# Mutating a minibinder against a nucleotidyltransferase domain

The binder covered a largely helical surface on a nucleotidyltransferase domain-containing protein from Hydrogenimonas thermophila, reaching into nearby loops and a strand. It was a 63-residue minibinder that presented its own strands and loops to this surface.

Target sequence: MFYEKSRIYGTTKKLDIETLKKFFNDKRLSFVKVALLFGSRAEGKEHLRSDYDFALLMDEKADDGWGVKAKAYDLIGEIFDLDECDFDIVDLSCANSCIIDSIKDSFIILKGSEDEVSRVFTKYNK

Starting binder sequence: NPPRLRINIVVRRKEDGFKIYVFATENHRLLETAYAESEEELREVVAYLRRKYGADDAPVRIY

Structure prediction before any mutation:
């Protein structure tokens, strides 16, 4: 049985796309090379407690990627002023094909060039 | 028997303690976080998390 975090009480802080782009340009997030917003907030279908779903390509070689993922949670929480229950991170370097397919159907680029993003999705196409 | 779940425990050193992240190994999702103010408390929190998830052999990485 898996346990999942989610916001039970209150509302998730509202951050517009321009603000999210500015926040991802913080120097402390320089190891994040591509950042995509996907899910309900990218589709305009969010409710007051909806998470921010971020898909990240990160340039870090900590162990099995666990260290860099924890670092991203820590810094995004601090820089964006979000609780851990308000966002989720998908690591684009190791996401399964089902997750990748759902992201590439509907996403907003927060950081990275269109070429960089295209190369990420081309990696999972045959 | 309590459910078993494979987890990875990641610890980040902070100025006044340790921030602990519990990830599910299967899908890499963050399950919960915790905080410890000392190395002794960190050991207690890790032991608790291992029991909670039925994961006596859960790896711990400290950064």
């Amino acid at each position: 049985m898996f346990y999942e975090k989610s916001r039970i009480y209150g509302t998730t802080k509202k951050l517009d796309i321009e603000t999210l782009k500015k926040f991802f340009n913080d120097k402390r997030l320089s190891f994040v090379k591509v950042a995509l917003l996907f899910g309900s907030r990218a589709e305009g279908k969010e409710h007051l407690r909806s998470d921010y779903d971020f898909a990240l390509l990160m340039d870090e070689k900590a162990d099995d990627g666990w260290g860099v993922k924890a670092k991203a949670y820590d810094l995004i929480g601090e820089i964006f002023d979000l609780d851990e229950c308000d966002f989720d991170i998908v690591d684009l370097s190791c996401a399964n094909s089902c997750i990748i397919d759902s992201i590439k159907d509907s996403f907003i680029i927060l950081k990275g060039s269109e070429d960089e993003v295209s190369r990420v999705f081309t990696k999972y196409n045959k | 028997n309590p459910p078993r779940l494979r987890i990875n425990i990641v610890v980040r050193r902070k100025e006044d303690g340790f921030k602990i992240y519990v990830f599910a190994t299967e899908n890499h999702r963050l399950l919960e976080t915790a905080y410890a103010e000392s190395e002794e408390e960190l050991r207690e929190v890790v032991a608790y998390l291992r029991r909670k998830y039925g994961a006596d052999d859960a790896p711990v990485r400290i950064y």

All structures and binding changes were computed from modelled interfaces, and none was measured. At each step, a script mutated the best binder so far, called the incumbent, and the variant was compared with it. Mutations always refer to the binder.

## Step 1. Position 30

Mutating leucine 30 to phenylalanine reduced predicted affinity. The new ring in this loop lay against the target's Lys5, Tyr73 and Glu84, just as leucine had. The contacts did not explain the loss, although a rigid ring may have fitted less comfortably.

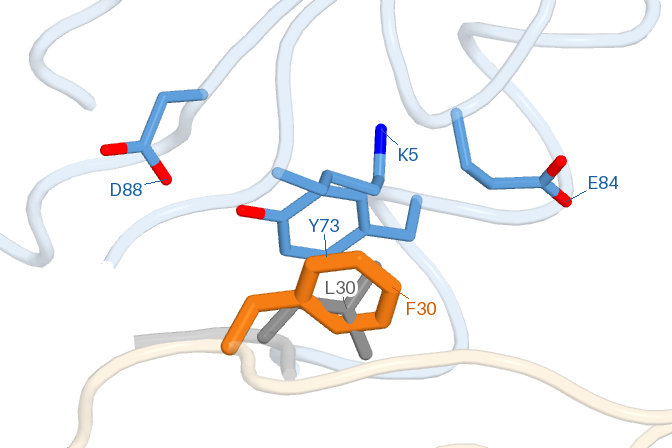
Leucine 30 to phenylalanine near the target's Lys5, Tyr73, Glu84 and Asp88, with the old side chain gray, the new one orange and target residues blue. These views use one predicted model apiece and draw its polar contacts as dashes; the discussion ignores those that don't recur across predictions.

## Step 2. Position 19

Next came lysine 19 to glutamate, which greatly worsened modelled binding. On strand 2, Lys19 had formed a salt bridge with the target's Glu84. The variant could not be placed reliably on the target, plausibly because the charge reversal turned attraction into repulsion.

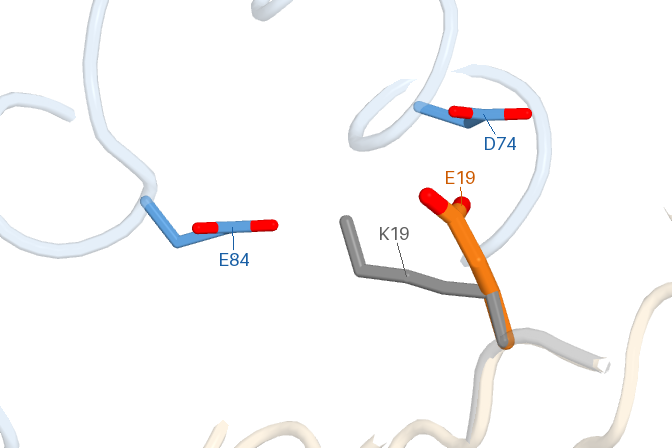
Lysine 19 to glutamate, laid onto the earlier design's pose, with the target's Asp74 and Glu84.

## Step 3. Position 53

Against the incumbent, the tyrosine 53 to histidine variant roughly tied on predicted affinity. Tyr53, in the binder's helix, had rested on the target's Tyr3, whereas histidine found no lasting partner. That aromatic contact apparently contributed little.

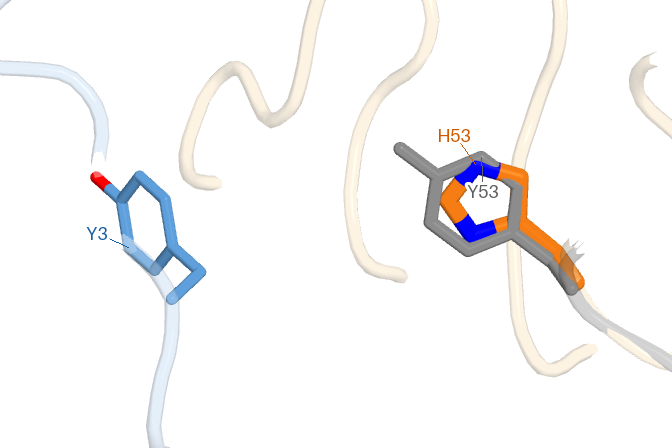
Tyrosine 53 to histidine, with the target's Tyr3.

## Step 4. Positions 5, 8 and 25

When the binder took on leucine 5 to alanine, asparagine 8 to aspartate and threonine 25 to isoleucine, its predicted engagement was severely impaired. Loop residues 5 and 25 lost their faint contacts with the target's Tyr3 and Trp66, respectively. Asp8, on strand 1, stayed against Trp66 and added a hydrogen bond to it. The cost of partly burying a charge may have outweighed that bond, but no mutation was tested alone.

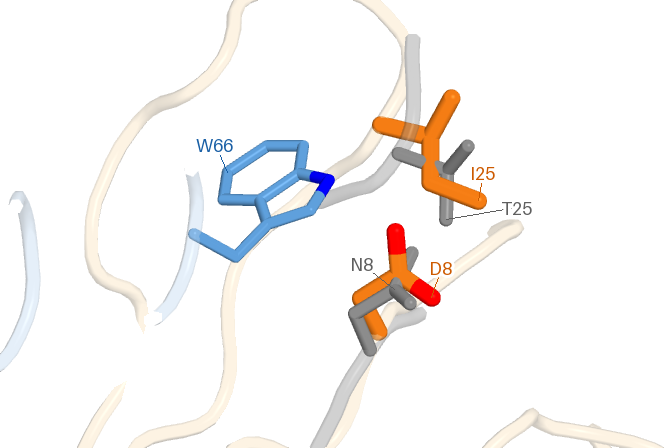
Asparagine 8 to aspartate and threonine 25 to isoleucine, with the target's Trp66.

## Step 5. Position 23

The modelled interaction between the target and the phenylalanine 23 to valine variant suffered badly. From strand 2, Phe23 had nestled among the target's Trp66, Lys69, Ala70 and Tyr73. Valine was probably too short to cover this patch, and no dependable binding arrangement emerged.

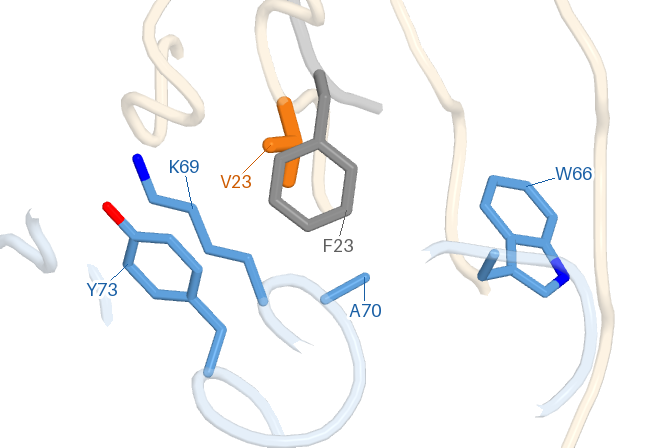
Phenylalanine 23 to valine, with the target's Trp66, Lys69, Ala70 and Tyr73.

## Step 6. Position 23

Predicted affinity after mutating phenylalanine 23 to glutamate was sharply reduced. Again, the binder's placement was uncertain. A carboxylate favors water and was presumably a poor substitute for a ring on this largely nonpolar patch, even with the target's Lys69 nearby.

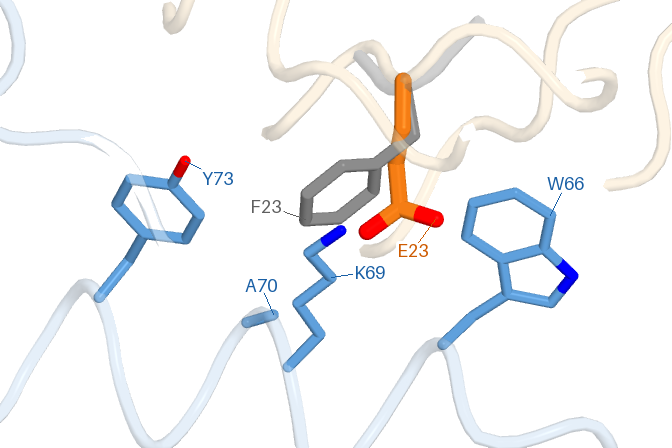
Phenylalanine 23 to glutamate, laid onto the earlier design's pose, with the target's Trp66, Lys69, Ala70 and Tyr73.

## Step 7. Position 12

The next mutation was arginine 12 to leucine, which improved predicted binding. On strand 1, Arg12 had lain against the target's Ala70 and Lys71 and formed a salt bridge with Asp74. Leucine gave up the bridge and the Lys71 contact, packing on Ala70 and Asp74 instead.

A compact hydrophobic group may have suited Ala70 better, while removing a positive charge from beside Lys71. Elsewhere, the binder's His28 rearranged its contact with the target's Lys69, and Leu30 left the target's Glu84. This variant became the incumbent.

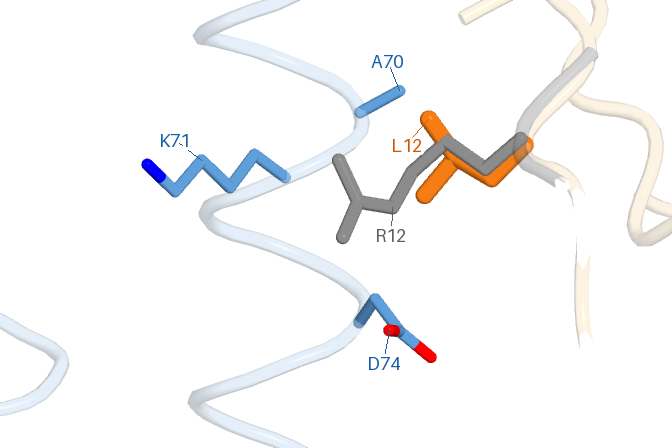
Arginine 12 to leucine, with the target's Ala70, Lys71 and Asp74.

## Step 8. Positions 8, 29 and 33

Against the incumbent, the variant combining asparagine 8 to isoleucine, arginine 29 to lysine and threonine 33 to valine won on predicted affinity. Ile8 kept the contact with the target's Trp66, now through a nonpolar side chain, and Val33 on strand 3 remained against Glu84. In the loop, Lys29 restored a salt bridge to the target's Asp88, which Arg29 had made at the start but no longer held steadily.

The binder's Lys19 also gained a salt bridge to the target's Asp74, and Tyr21 gained hydrogen bonds to Glu84 and the Asp74 backbone, while His28 lost some contacts. No single mutation could be credited, and all three were carried forward.

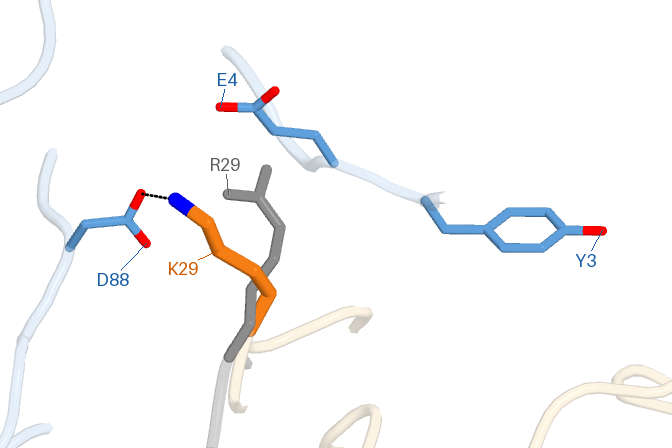
Arginine 29 to lysine, with the target's Tyr3, Glu4 and Asp88.

## Step 9. Position 52

When the binder took on lysine 52 to arginine, its expected engagement was essentially preserved. Neither side chain at this helix position contacted the target consistently. The binder's Tyr63 lost its hydrogen bond to the target's Asp63, at no evident cost, and the incumbent stayed.

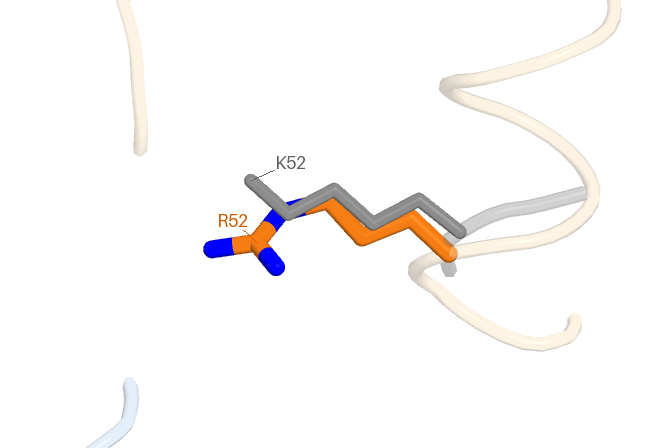
Lysine 52 to arginine, with no target residue close enough to be drawn.

## Step 10. Position 23

The predicted interaction with the phenylalanine 23 to proline variant suffered heavily. Proline touched only the target's Trp66, abandoning Lys69, Ala70 and Tyr73. The binder shifted, losing contacts at Leu30 and Tyr63. Besides being small, proline lacks a backbone amide hydrogen and may have disturbed the strand.

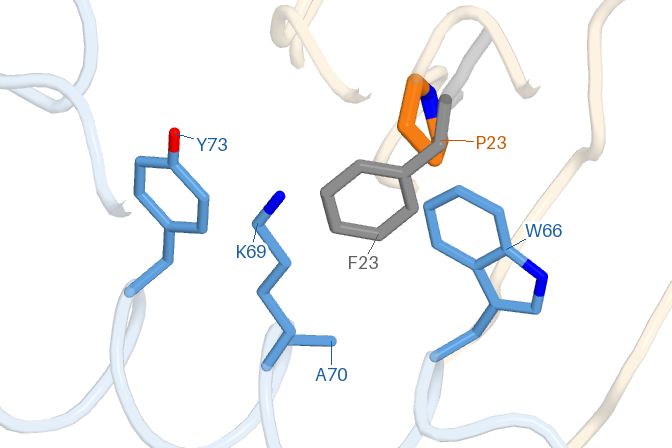
Phenylalanine 23 to proline, with the target's Trp66, Lys69, Ala70 and Tyr73.

## Step 11. Position 26

Computed affinity after mutating glutamate 26 to lysine was about unchanged. This loop residue had only grazed the target's Phe2, and lysine made no persistent contact. Charge seemed to matter little at this edge of the interface.

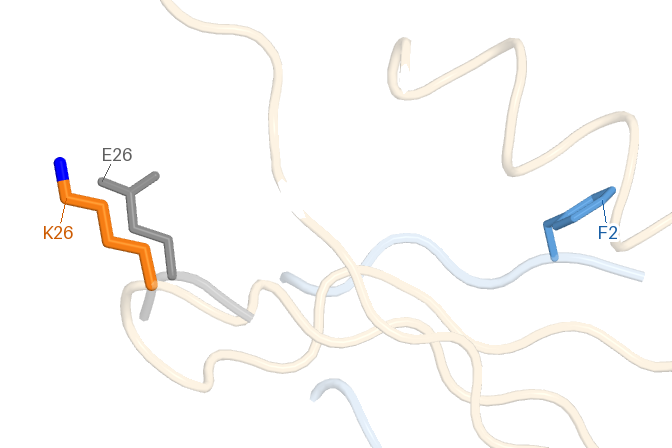
Glutamate 26 to lysine, with the target's Phe2.

## Step 12. Position 21

Then came tyrosine 21 to phenylalanine, which left predicted binding much as it was. The ring on strand 2 still covered the target's Ala70, Tyr73 and Asp74, but lost its contact with Glu84 and its hydrogen bonds. The hydroxyl therefore appeared dispensable, perhaps because its bonds merely replaced those it could make with water. Tyr21 was retained.

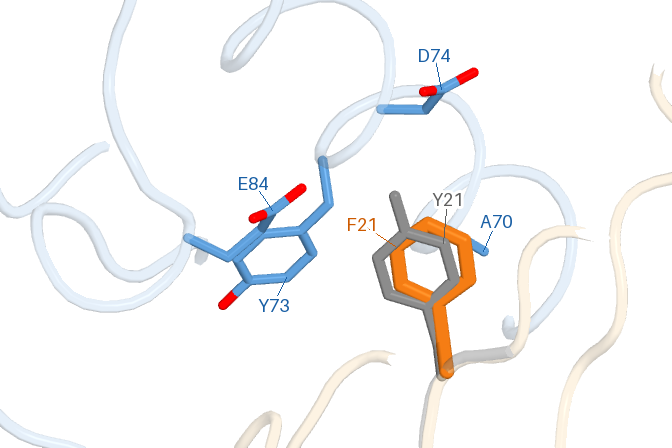
Tyrosine 21 to phenylalanine, with the target's Ala70, Tyr73, Asp74 and Glu84.

## Step 13. Positions 14, 28 and 31

Against the incumbent, the variant with lysine 14 to tyrosine, histidine 28 to glutamate and leucine 31 to isoleucine lost on predicted affinity. Loop residue 14 traded its salt bridge with the target's Asp74 for a hydrogen bond. Glu28 kept histidine's packing on Trp66 and backbone hydrogen bond to Lys69, while Ile31 on strand 3 stayed against Tyr3. The missing bridge was a plausible cause, although the mutations were not separated and neighboring contacts also changed.

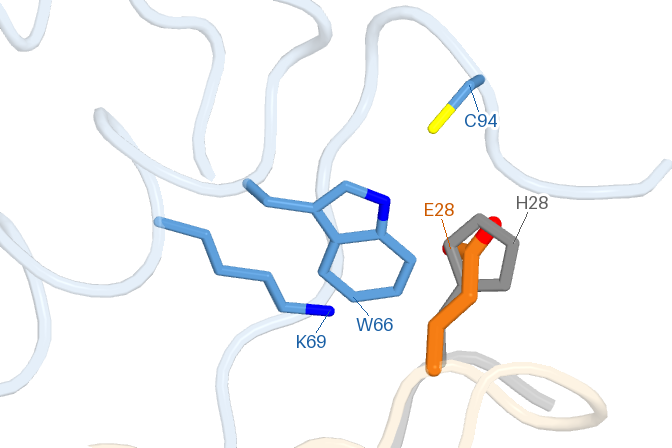
Histidine 28 to glutamate, with the target's Trp66, Lys69 and Cys94.

## Step 14. Positions 19, 21 and 29

When the binder took on lysine 19 to tyrosine, tyrosine 21 to phenylalanine and lysine 29 to glutamine, its modelled engagement was greatly impaired. Position 19 lost its salt bridges to the target's Asp74 and Glu84, and position 29 its bridge to Asp88. Phe21 again shed tyrosine's hydrogen bonds, and Leu30 and Tyr63 lost contacts too. Because Phe21 alone had been tolerated, removing one or both lysines was the likelier cause.

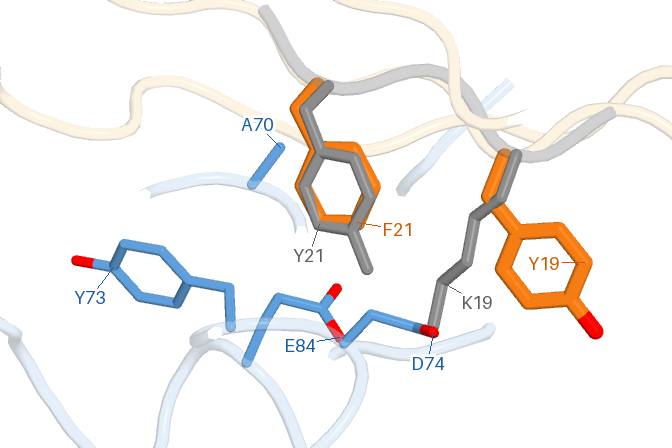
Tyrosine 21 to phenylalanine and lysine 19 to tyrosine, with the target's Ala70, Tyr73, Asp74 and Glu84.

## Step 15. Position 23

The computed interaction with the phenylalanine 23 to tyrosine variant suffered severely. The ring still met the target's Trp66, Lys69 and Tyr73, but packing on Ala70 gave way to a hydrogen bond with its backbone. The binder's Tyr21, Leu30 and Tyr63 lost contacts, suggesting that the hydroxyl could not be accommodated without disturbing the wider fit.

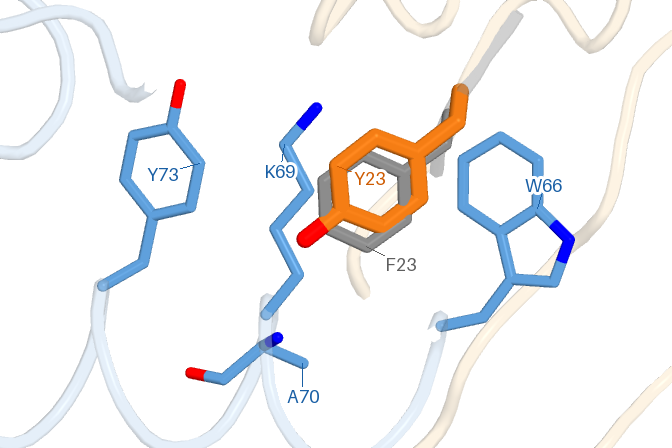
Phenylalanine 23 to tyrosine, with the target's Trp66, Lys69, Ala70 and Tyr73.

## Step 16. Position 23

Predicted affinity after mutating phenylalanine 23 to tryptophan was reduced. Tryptophan kept all of phenylalanine's partners, which may explain why it cost less than the other replacements. However, the binder's Tyr21 no longer packed on the target's Asp74, nor Leu30 on Glu84, as though the larger ring had displaced them.

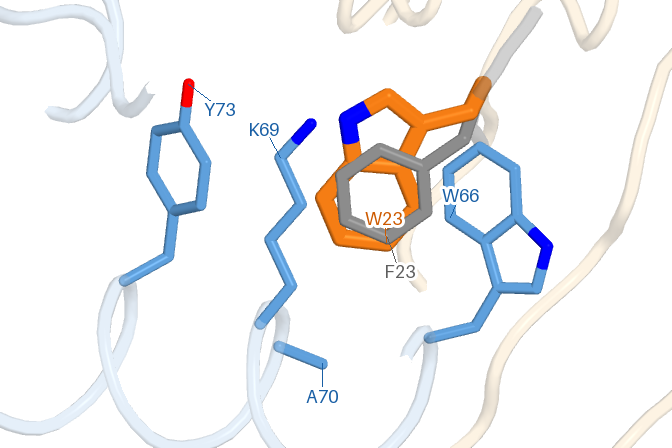
Phenylalanine 23 to tryptophan, with the target's Trp66, Lys69, Ala70 and Tyr73.

## Step 17. Position 27

This step introduced asparagine 27 to tyrosine, which had little effect on predicted binding. The loop asparagine had only brushed the target's Phe2, and tyrosine formed no stable contact. An aromatic ring apparently offered nothing without a surface to rest on, and the incumbent stayed.

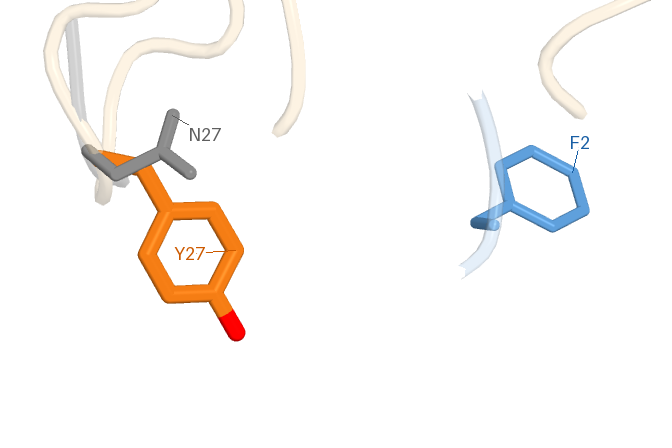
Asparagine 27 to tyrosine, with the target's Phe2.

## The resulting design

The best design was the incumbent from step 8, carrying arginine 12 to leucine, asparagine 8 to isoleucine, arginine 29 to lysine and threonine 33 to valine. Its interface was modelled with confidence, and its predicted binding was far better than that of the starting binder.

Final binder sequence: NPPRLRIIIVVLRKEDGFKIYVFATENHKLLEVAYAESEEELREVVAYLRRKYGADDAPVRIY

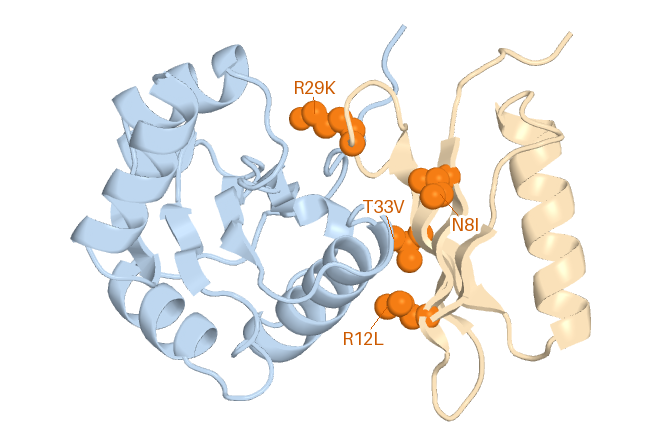
The whole final complex, with the target pale blue, the binder pale orange and side chains that differ from the start as orange spheres.

## What the target wanted from a binder

The predictions favored a closely fitted nonpolar core over the target's Trp66, Lys69, Ala70 and Tyr73. Binder position 23 needed phenylalanine, as every replacement tried fared worse. Around it, they favored leucine at 12 and leucine over phenylalanine at 30, and accepted either tyrosine or phenylalanine at 21. Ile8 and Val33 were supported only as part of a combination.

They also favored positive charges facing the target's acidic Asp74, Glu84 and Asp88. The evidence was clearest for the binder's Lys19, while that for Lys14 and Lys29 came from grouped mutations. The substitutions at peripheral positions 26, 27, 52 and 53 made little difference.

The changes to avoid, by these predictions, were reversing the charge at 19, stripping away the interface lysines, and putting anything smaller, larger or more polar at 23, even when it offered a new hydrogen bond.